The starting design is a three-helix minibinder of 63 residues that lies against the β-strands of a BLUF domain-containing protein from Polynucleobacter. All structures and changes in binding described here are computed rather than measured.

Target sequence: MYQLIYVSSAVMNFARPEFMELALHTGARNVKFGITGMLVFKDGSFMQVLEGNEEIIKTLYAKIEVDPRHTLVSVIHEGEISMREYGSWAMTYFNHDTEQYDHIAYPTQVL

Starting design: MSRAELEPRERALRELYRRYGPAVAEEYRTGGKPAIRELVRFARRNRLGVAEAFKYVFLNLPN

The two are predicted to dock like this:
Amino acid sequence: MYQLIYVSSAVMNFARPEFMELALHTGARNVKFGITGMLVFKDGSFMQVLEGNEEIIKTLYAKIEVDPRHTLVSVIHEGEISMREYGSWAMTYFNHDTEQYDHIAYPTQVL
Amino acid sequence: MSRAELEPRERALRELYRRYGPAVAEEYRTGGKPAIRELVRFARRNRLGVAEAFKYVFLNLPN
Repeated sequence: MYQLIYVSSAVMNFARPEFMELALHTGARNVKFGITGMLVFKDGSFMQVLEGNEEIIKTLYAKIEVDPRHTLVSVIHEGEISMREYGSWAMTYFNHDTEQYDHIAYPTQVL
Repeated sequence: MSRAELEPRERALRELYRRYGPAVAEEYRTGGKPAIRELVRFARRNRLGVAEAFKYVFLNLPN
């Protein structure tokens, strides 16, 4: 089991609807590859945790690193883990209007 | 979970942020690693999830 954590700077403002679309699309992709983790957006920055198969995560990170939607992509931690920290996919958005975090559960059913 | 089991984790996260938060925040911007490495060691010694520790720092950064 492998864990990779990166931070990055968004190249554009992500309002809540745009973040939700990105986060749900990312979650759907990650489920297909057996990847768990989370995505957070706050103050123009992303943080993402990816947990799963090492080869799959490293291949995915190479694509993430060159994604034009963000820049200054930096791995802050990576390595083998004995147990996942995340059982599914978690999403968090900091809402500047309310000064509160919107914690968004990944839907297990798309209707 | 009992309150006693949750209280030690919360205290450890608050101490982690106090010790390493500002330095790790700077390392996020500059690509530095020393405080990030110490945060990971602290988290492991205190049975904190490494990803939860980084999330805690990230979410508590000042504007």

Helix 3 supplies most of the binder's interface. Its Phe54 rests against the target's Ile5, Met47, Ile76 and His77, and its Phe58 against Val40, Ser45, Phe46 and Met47, while the backbone of residues 50 to 52 hydrogen-bonds to target Glu85. Elsewhere, binder Tyr28 and Ile36 meet target Ile76, and binder Lys33 hydrogen-bonds to the backbone of target Val75.

## Trial 1: Y28F

Y28F outperforms the starting design in silico and becomes the current lead. The helix 1 ring loses contact with target Met47 but stays against Val7 and Ile76. These aliphatic side chains cannot hydrogen-bond to a hydroxyl, so they plausibly prefer the less polar ring.

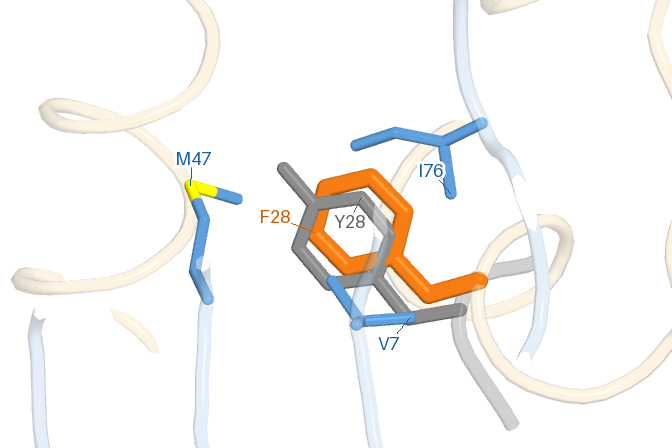
Y28F beside target Val7, Met47 and Ile76, with the old side chain gray, the new one orange and target residues blue. Dashes in these pictures mark polar contacts in a single prediction; the description keeps to bonds found in a majority of the models.

## Trial 2: E52H

E52H ranks about level with the current lead and is not kept. Glu52 hydrogen-bonds through its backbone to target Glu85, whereas histidine lies against Glu85 and Tyr86. The new packing may offset the lost bond.

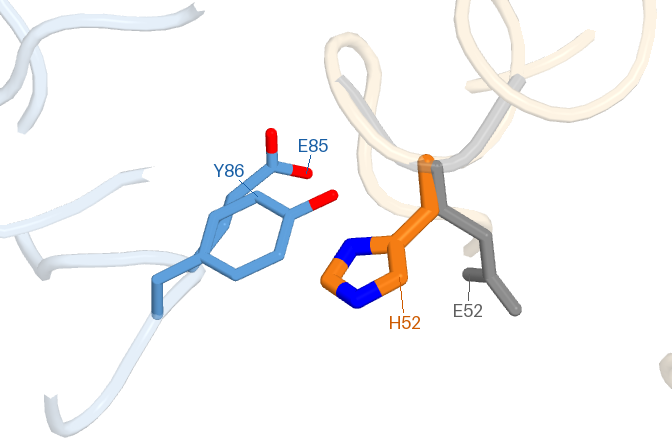
E52H with target Glu85 and Tyr86.

## Trial 3: F28Y/R44V

F28Y/R44V is predicted to destabilize the complex severely. Phe28 covered target Val7 and Ile76, and Arg44 in helix 2 grazed His77, but neither replacement makes a lasting contact. The binder shifts, parting Lys55 from target Val40 and Leu59 from target Tyr101. Reversing trial 1 probably explains some of the loss, while the share of R44V is unknown.

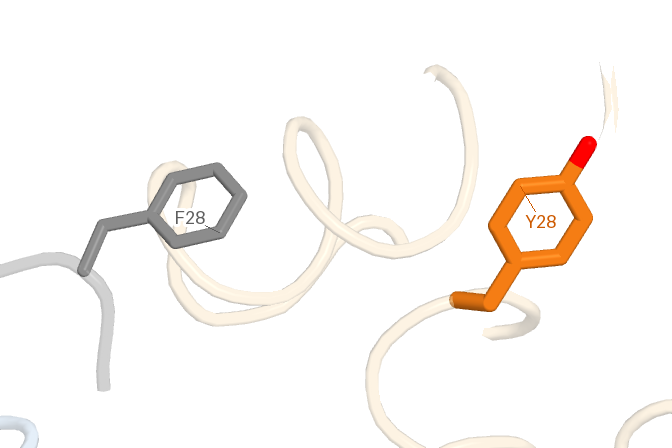
F28Y, with the old binder laid onto the new pose and no target residue near enough to draw.

## Trial 4: F28S/K55Q

With F28S/K55Q, the design ranks lower than the current lead. The small Ser28 touches target Val7 but no longer Ile76. In helix 3, Gln55 retains lysine's contact with target Met38, loses Val40, and hydrogen-bonds to Tyr86 instead of Thr92. Both substitutions remove nonpolar surface, so either could be responsible.

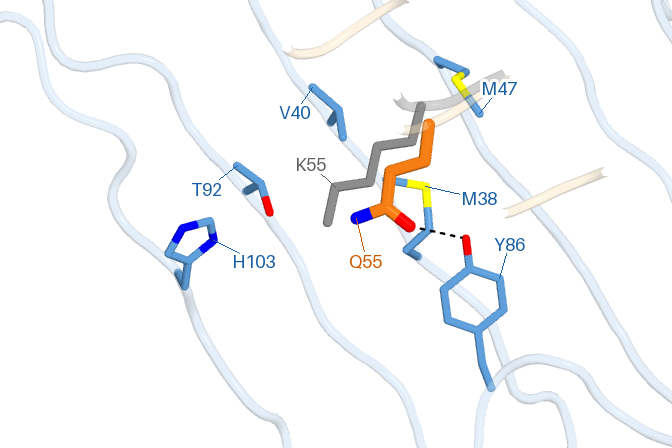
K55Q among target Met38, Val40, Tyr86 and Thr92.

## Trial 5: E52Y/F58V

By the model, E52Y/F58V is far less likely to bind. In the current lead, the Glu52 backbone bonds to target Glu85, and Phe58 spans target Val7, Val40, Ser45, Phe46 and Met47. The variant cannot be placed reliably, so its contacts offer no explanation.

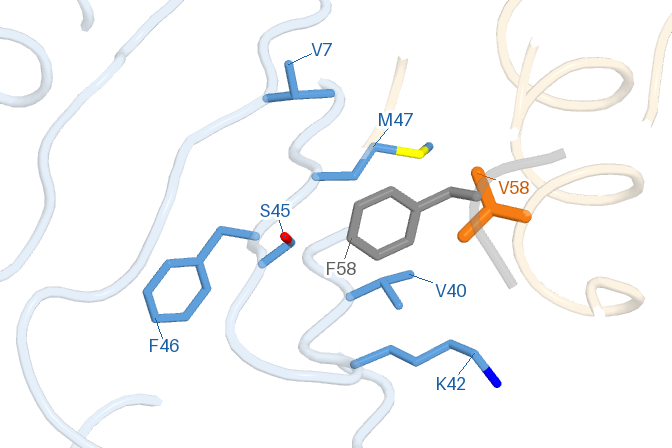
F58V, from the double substitution, with target Val7, Val40, Phe46 and Met47.

## Trial 6: A51R/F54L

A51R/F54L underperforms in silico by a wide margin. A long, charged arginine replaces the methyl group tucked against target Val49 and Tyr86, and leucine replaces the ring touching target Ile5, Met47, Ile76 and His77. No dependable arrangement emerges, and this trial cannot separate the two effects.

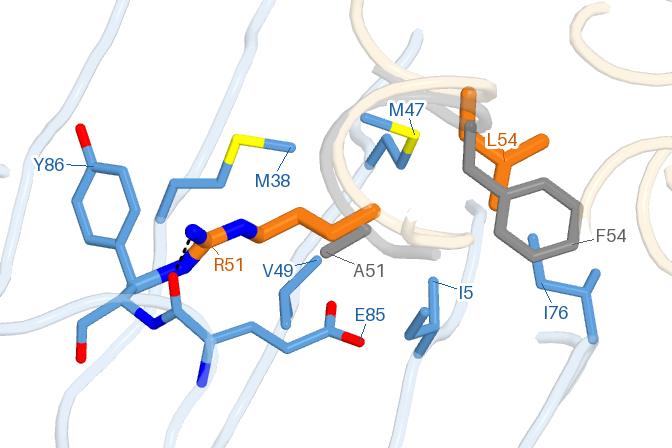
A51R/F54L with target Ile5, Met47, Val49, Ile76 and Tyr86.

## Trial 7: F58V

F58V alone is predicted to impair binding greatly. Where the ring lay broadly across the strands, valine only brushes target Val40, Lys42, Met47 and Tyr101. The binder moves: Phe28 leaves target Ile76 for Ser45, Lys33 releases target Val75, and Phe54 loses target His77. The ring appears to anchor the whole pose, and its removal could suffice to explain trial 5.

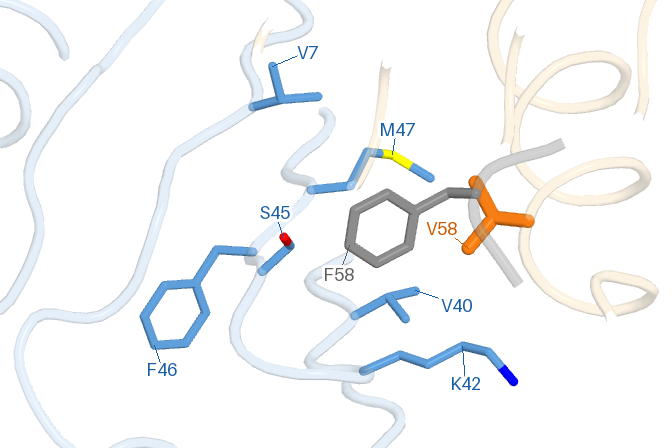
F58V with target Val40, Lys42, Ser45 and Met47.

## Trial 8: F28N/K33H

F28N/K33H ranks far lower than the current lead. Asn28 trades nonpolar contact with target Val7 and Ile76 for a hydrogen bond to Ser45. In the binder's loop, His33 lacks lysine's bond to the target Val75 backbone and merely skims Ser9 and Ser45. The pose shifts and Lys55 loses target Val40, suggesting that one or both original residues help position the binder.

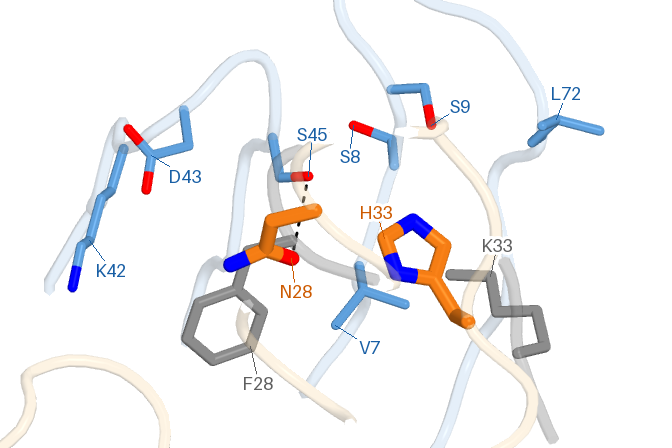
F28N/K33H near target Val7, Ser9 and Ser45, with the old binder laid onto the new pose.

## Trial 9: A51S/E52P

The pair A51S/E52P is predicted to destabilize the complex. Ser51 preserves alanine's contacts with target Val49, Tyr86 and Glu85, and adds a hydrogen bond to Glu85. Pro52, however, has no amide hydrogen and loses the backbone bond to that glutamate. This is a plausible cost, though neither substitution is tested alone.

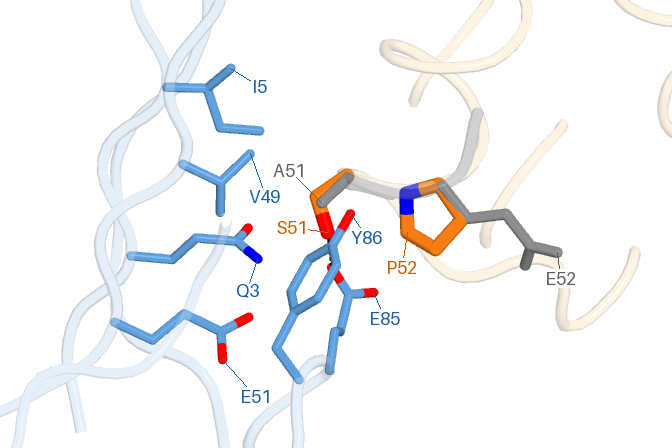
A51S/E52P beside target Val49, Glu85 and Tyr86.

## Trial 10: V50L/F54K

V50L/F54K makes binding much less likely, by the model. Both original residues touch target His77, and the Val50 backbone bonds to Glu85. Placing lysine's charge near target Ile5, Met47 and Ile76 could be expensive, but the variant's position is too uncertain to confirm this or to exclude an effect of Leu50.

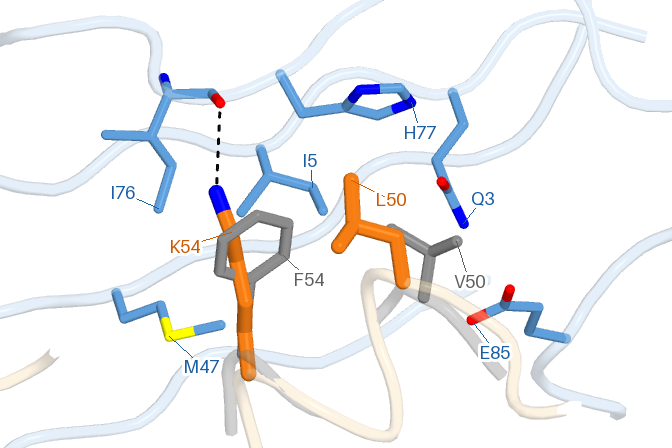
V50L/F54K with target Ile5, Met47, Ile76, His77 and Glu85.

## Trial 11: F58R

In silico, F58R heavily underperforms the current lead. Arginine reaches target Met47 and hydrogen-bonds to the Lys42 backbone, but gives up Val7, Val40, Ser45 and Phe46, and binder Lys55 also loses target Val40. Reduced packing and a positive charge close to that of Lys42 probably outweigh the new bond.

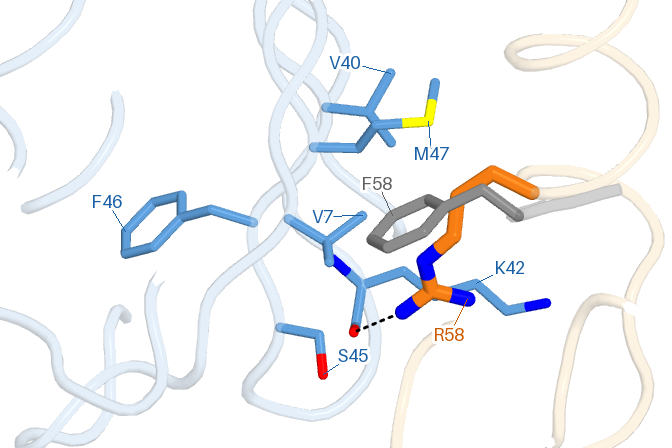
F58R with target Val40, Lys42, Phe46 and Met47.

## Trial 12: F58Y/N63H

F58Y/N63H is predicted to impair binding. Tyr58 retains much of the ring's packing and hydrogen-bonds to target Ser45, but loses Val7, while Lys55 slips from target Val40. At the binder's C-terminus, His63 bonds to target Asp43, which asparagine only grazed. The added hydrogen bonds may not repay the cost of taking polar groups out of water, though either substitution could be at fault.

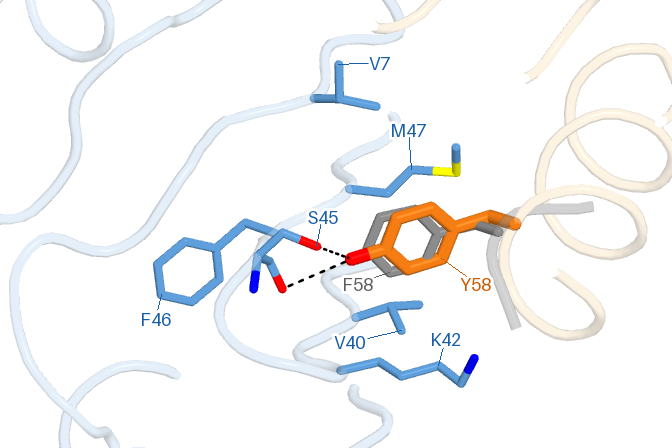
F58Y with target Val7, Val40, Lys42 and Ser45.

## Trial 13: A51Q

The single substitution A51Q ranks much lower. Glutamine keeps contact with target Val49 and the backbone bond to Glu85, but leans on Glu85 in place of Tyr86. Binder Glu52 loses its own bond to Glu85, and Lys55 loses target Val40. The site seems too tight for a long side chain, which may also bear on trial 6.

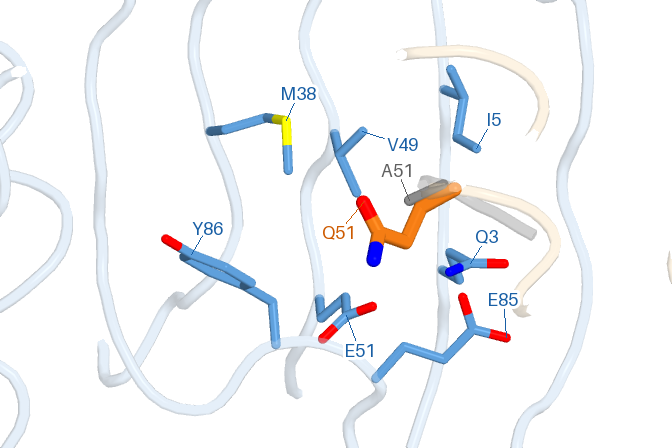
A51Q among target Val49, Glu85 and Tyr86.

## Trial 14: F28V/L59F

F28V/L59F underperforms the current lead in silico. Val28 reaches target Ile76 but not Val7. In helix 3, Phe59 retains the backbone bond to target Tyr101, but its side chain exchanges Thr92 and Tyr101 for Val40, Lys42 and Met47. Binder Leu61 also loses its backbone bond to target Lys42. Either the smaller residue at 28 or the larger one at 59 could explain the result.

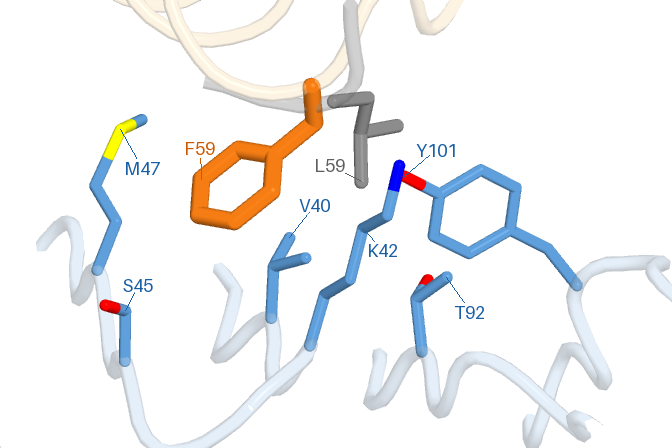
L59F with target Val40, Lys42, Met47, Thr92 and Tyr101.

## Trial 15: F54L/L61A

F54L/L61A is predicted to improve binding, and both substitutions join Y28F in the current lead. Leu54 keeps target Ile76 but gives up Ile5, Met47 and His77, while Ala61, in the binder's tail, preserves the backbone bond to target Lys42. Nearby, Lys33 gains contact with target Ile76, Lys55 reaches target Met47, and the Phe58 backbone bonds to Lys42, although Leu59 loses target Tyr101. The smaller side chains may let their neighbors settle more closely, but the credit belongs to the pair.

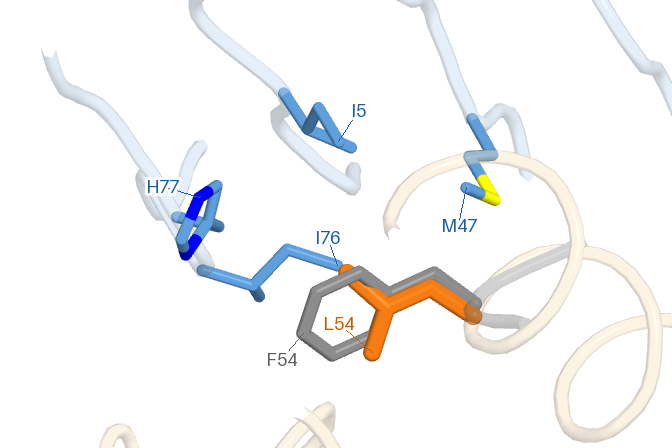
F54L with target Ile5, Met47, Ile76 and His77.

## Trial 16: I36W/F58I

I36W/F58I is predicted to destabilize the complex greatly. In helix 2, Trp36 adds target Val7 to the existing contact with Ile76. Ile58 keeps the backbone bond to target Lys42, but its packing shrinks to Met47. The binder shifts, with Phe28 leaving target Ile76 for Lys42 and Ser45, and Lys33 losing target Val75 and Ile76. The resemblance to trial 7 suggests a cost from the missing ring, though crowding by tryptophan may contribute.

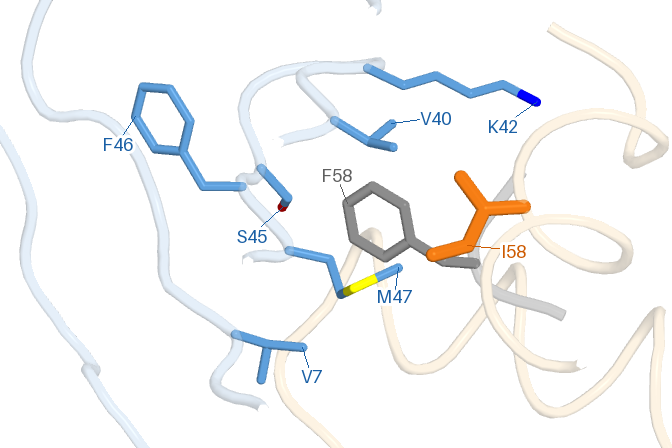
F58I with target Val7, Val40, Lys42 and Met47.

## The resulting interface

The best design overall is Y28F/F54L/L61A, from trial 15. It ranks far higher than the starting design, and its interface is predicted with confidence.

Final design: MSRAELEPRERALRELYRRYGPAVAEEFRTGGKPAIRELVRFARRNRLGVAEALKYVFLNAPN

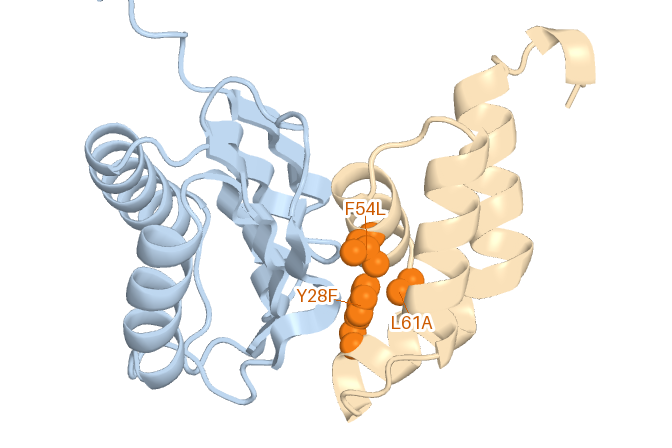
The final complex, with the target pale blue, the binder pale orange and side chains that differ from the start as orange spheres.

The predictions favor a binder that covers this target's strands with nonpolar side chains. The clearest preference is for phenylalanine at 58, over target Val7, Val40, Phe46 and Met47: every variant with a smaller, charged or hydroxyl-bearing residue there ranks lower. Phenylalanine is also favored at 28, against target Val7 and Ile76. Position 54 appears to need hydrophobic character but not a ring, since leucine serves well alongside Ala61.

Around this core, the model favors a small residue at 51 and backbone amides at 50 to 52 available to target Glu85, although histidine is tolerated at 52. The higher-ranking designs also keep Lys33 bonded to target Val75 and Lys55 lying across target Met38 and Val40. The predictions argue against bulk at 51, positive charge beside target Lys42, and trading nonpolar contact for extra hydrogen bonds. On the weaker evidence of paired substitutions, they also discourage proline at 52 and lysine at 54.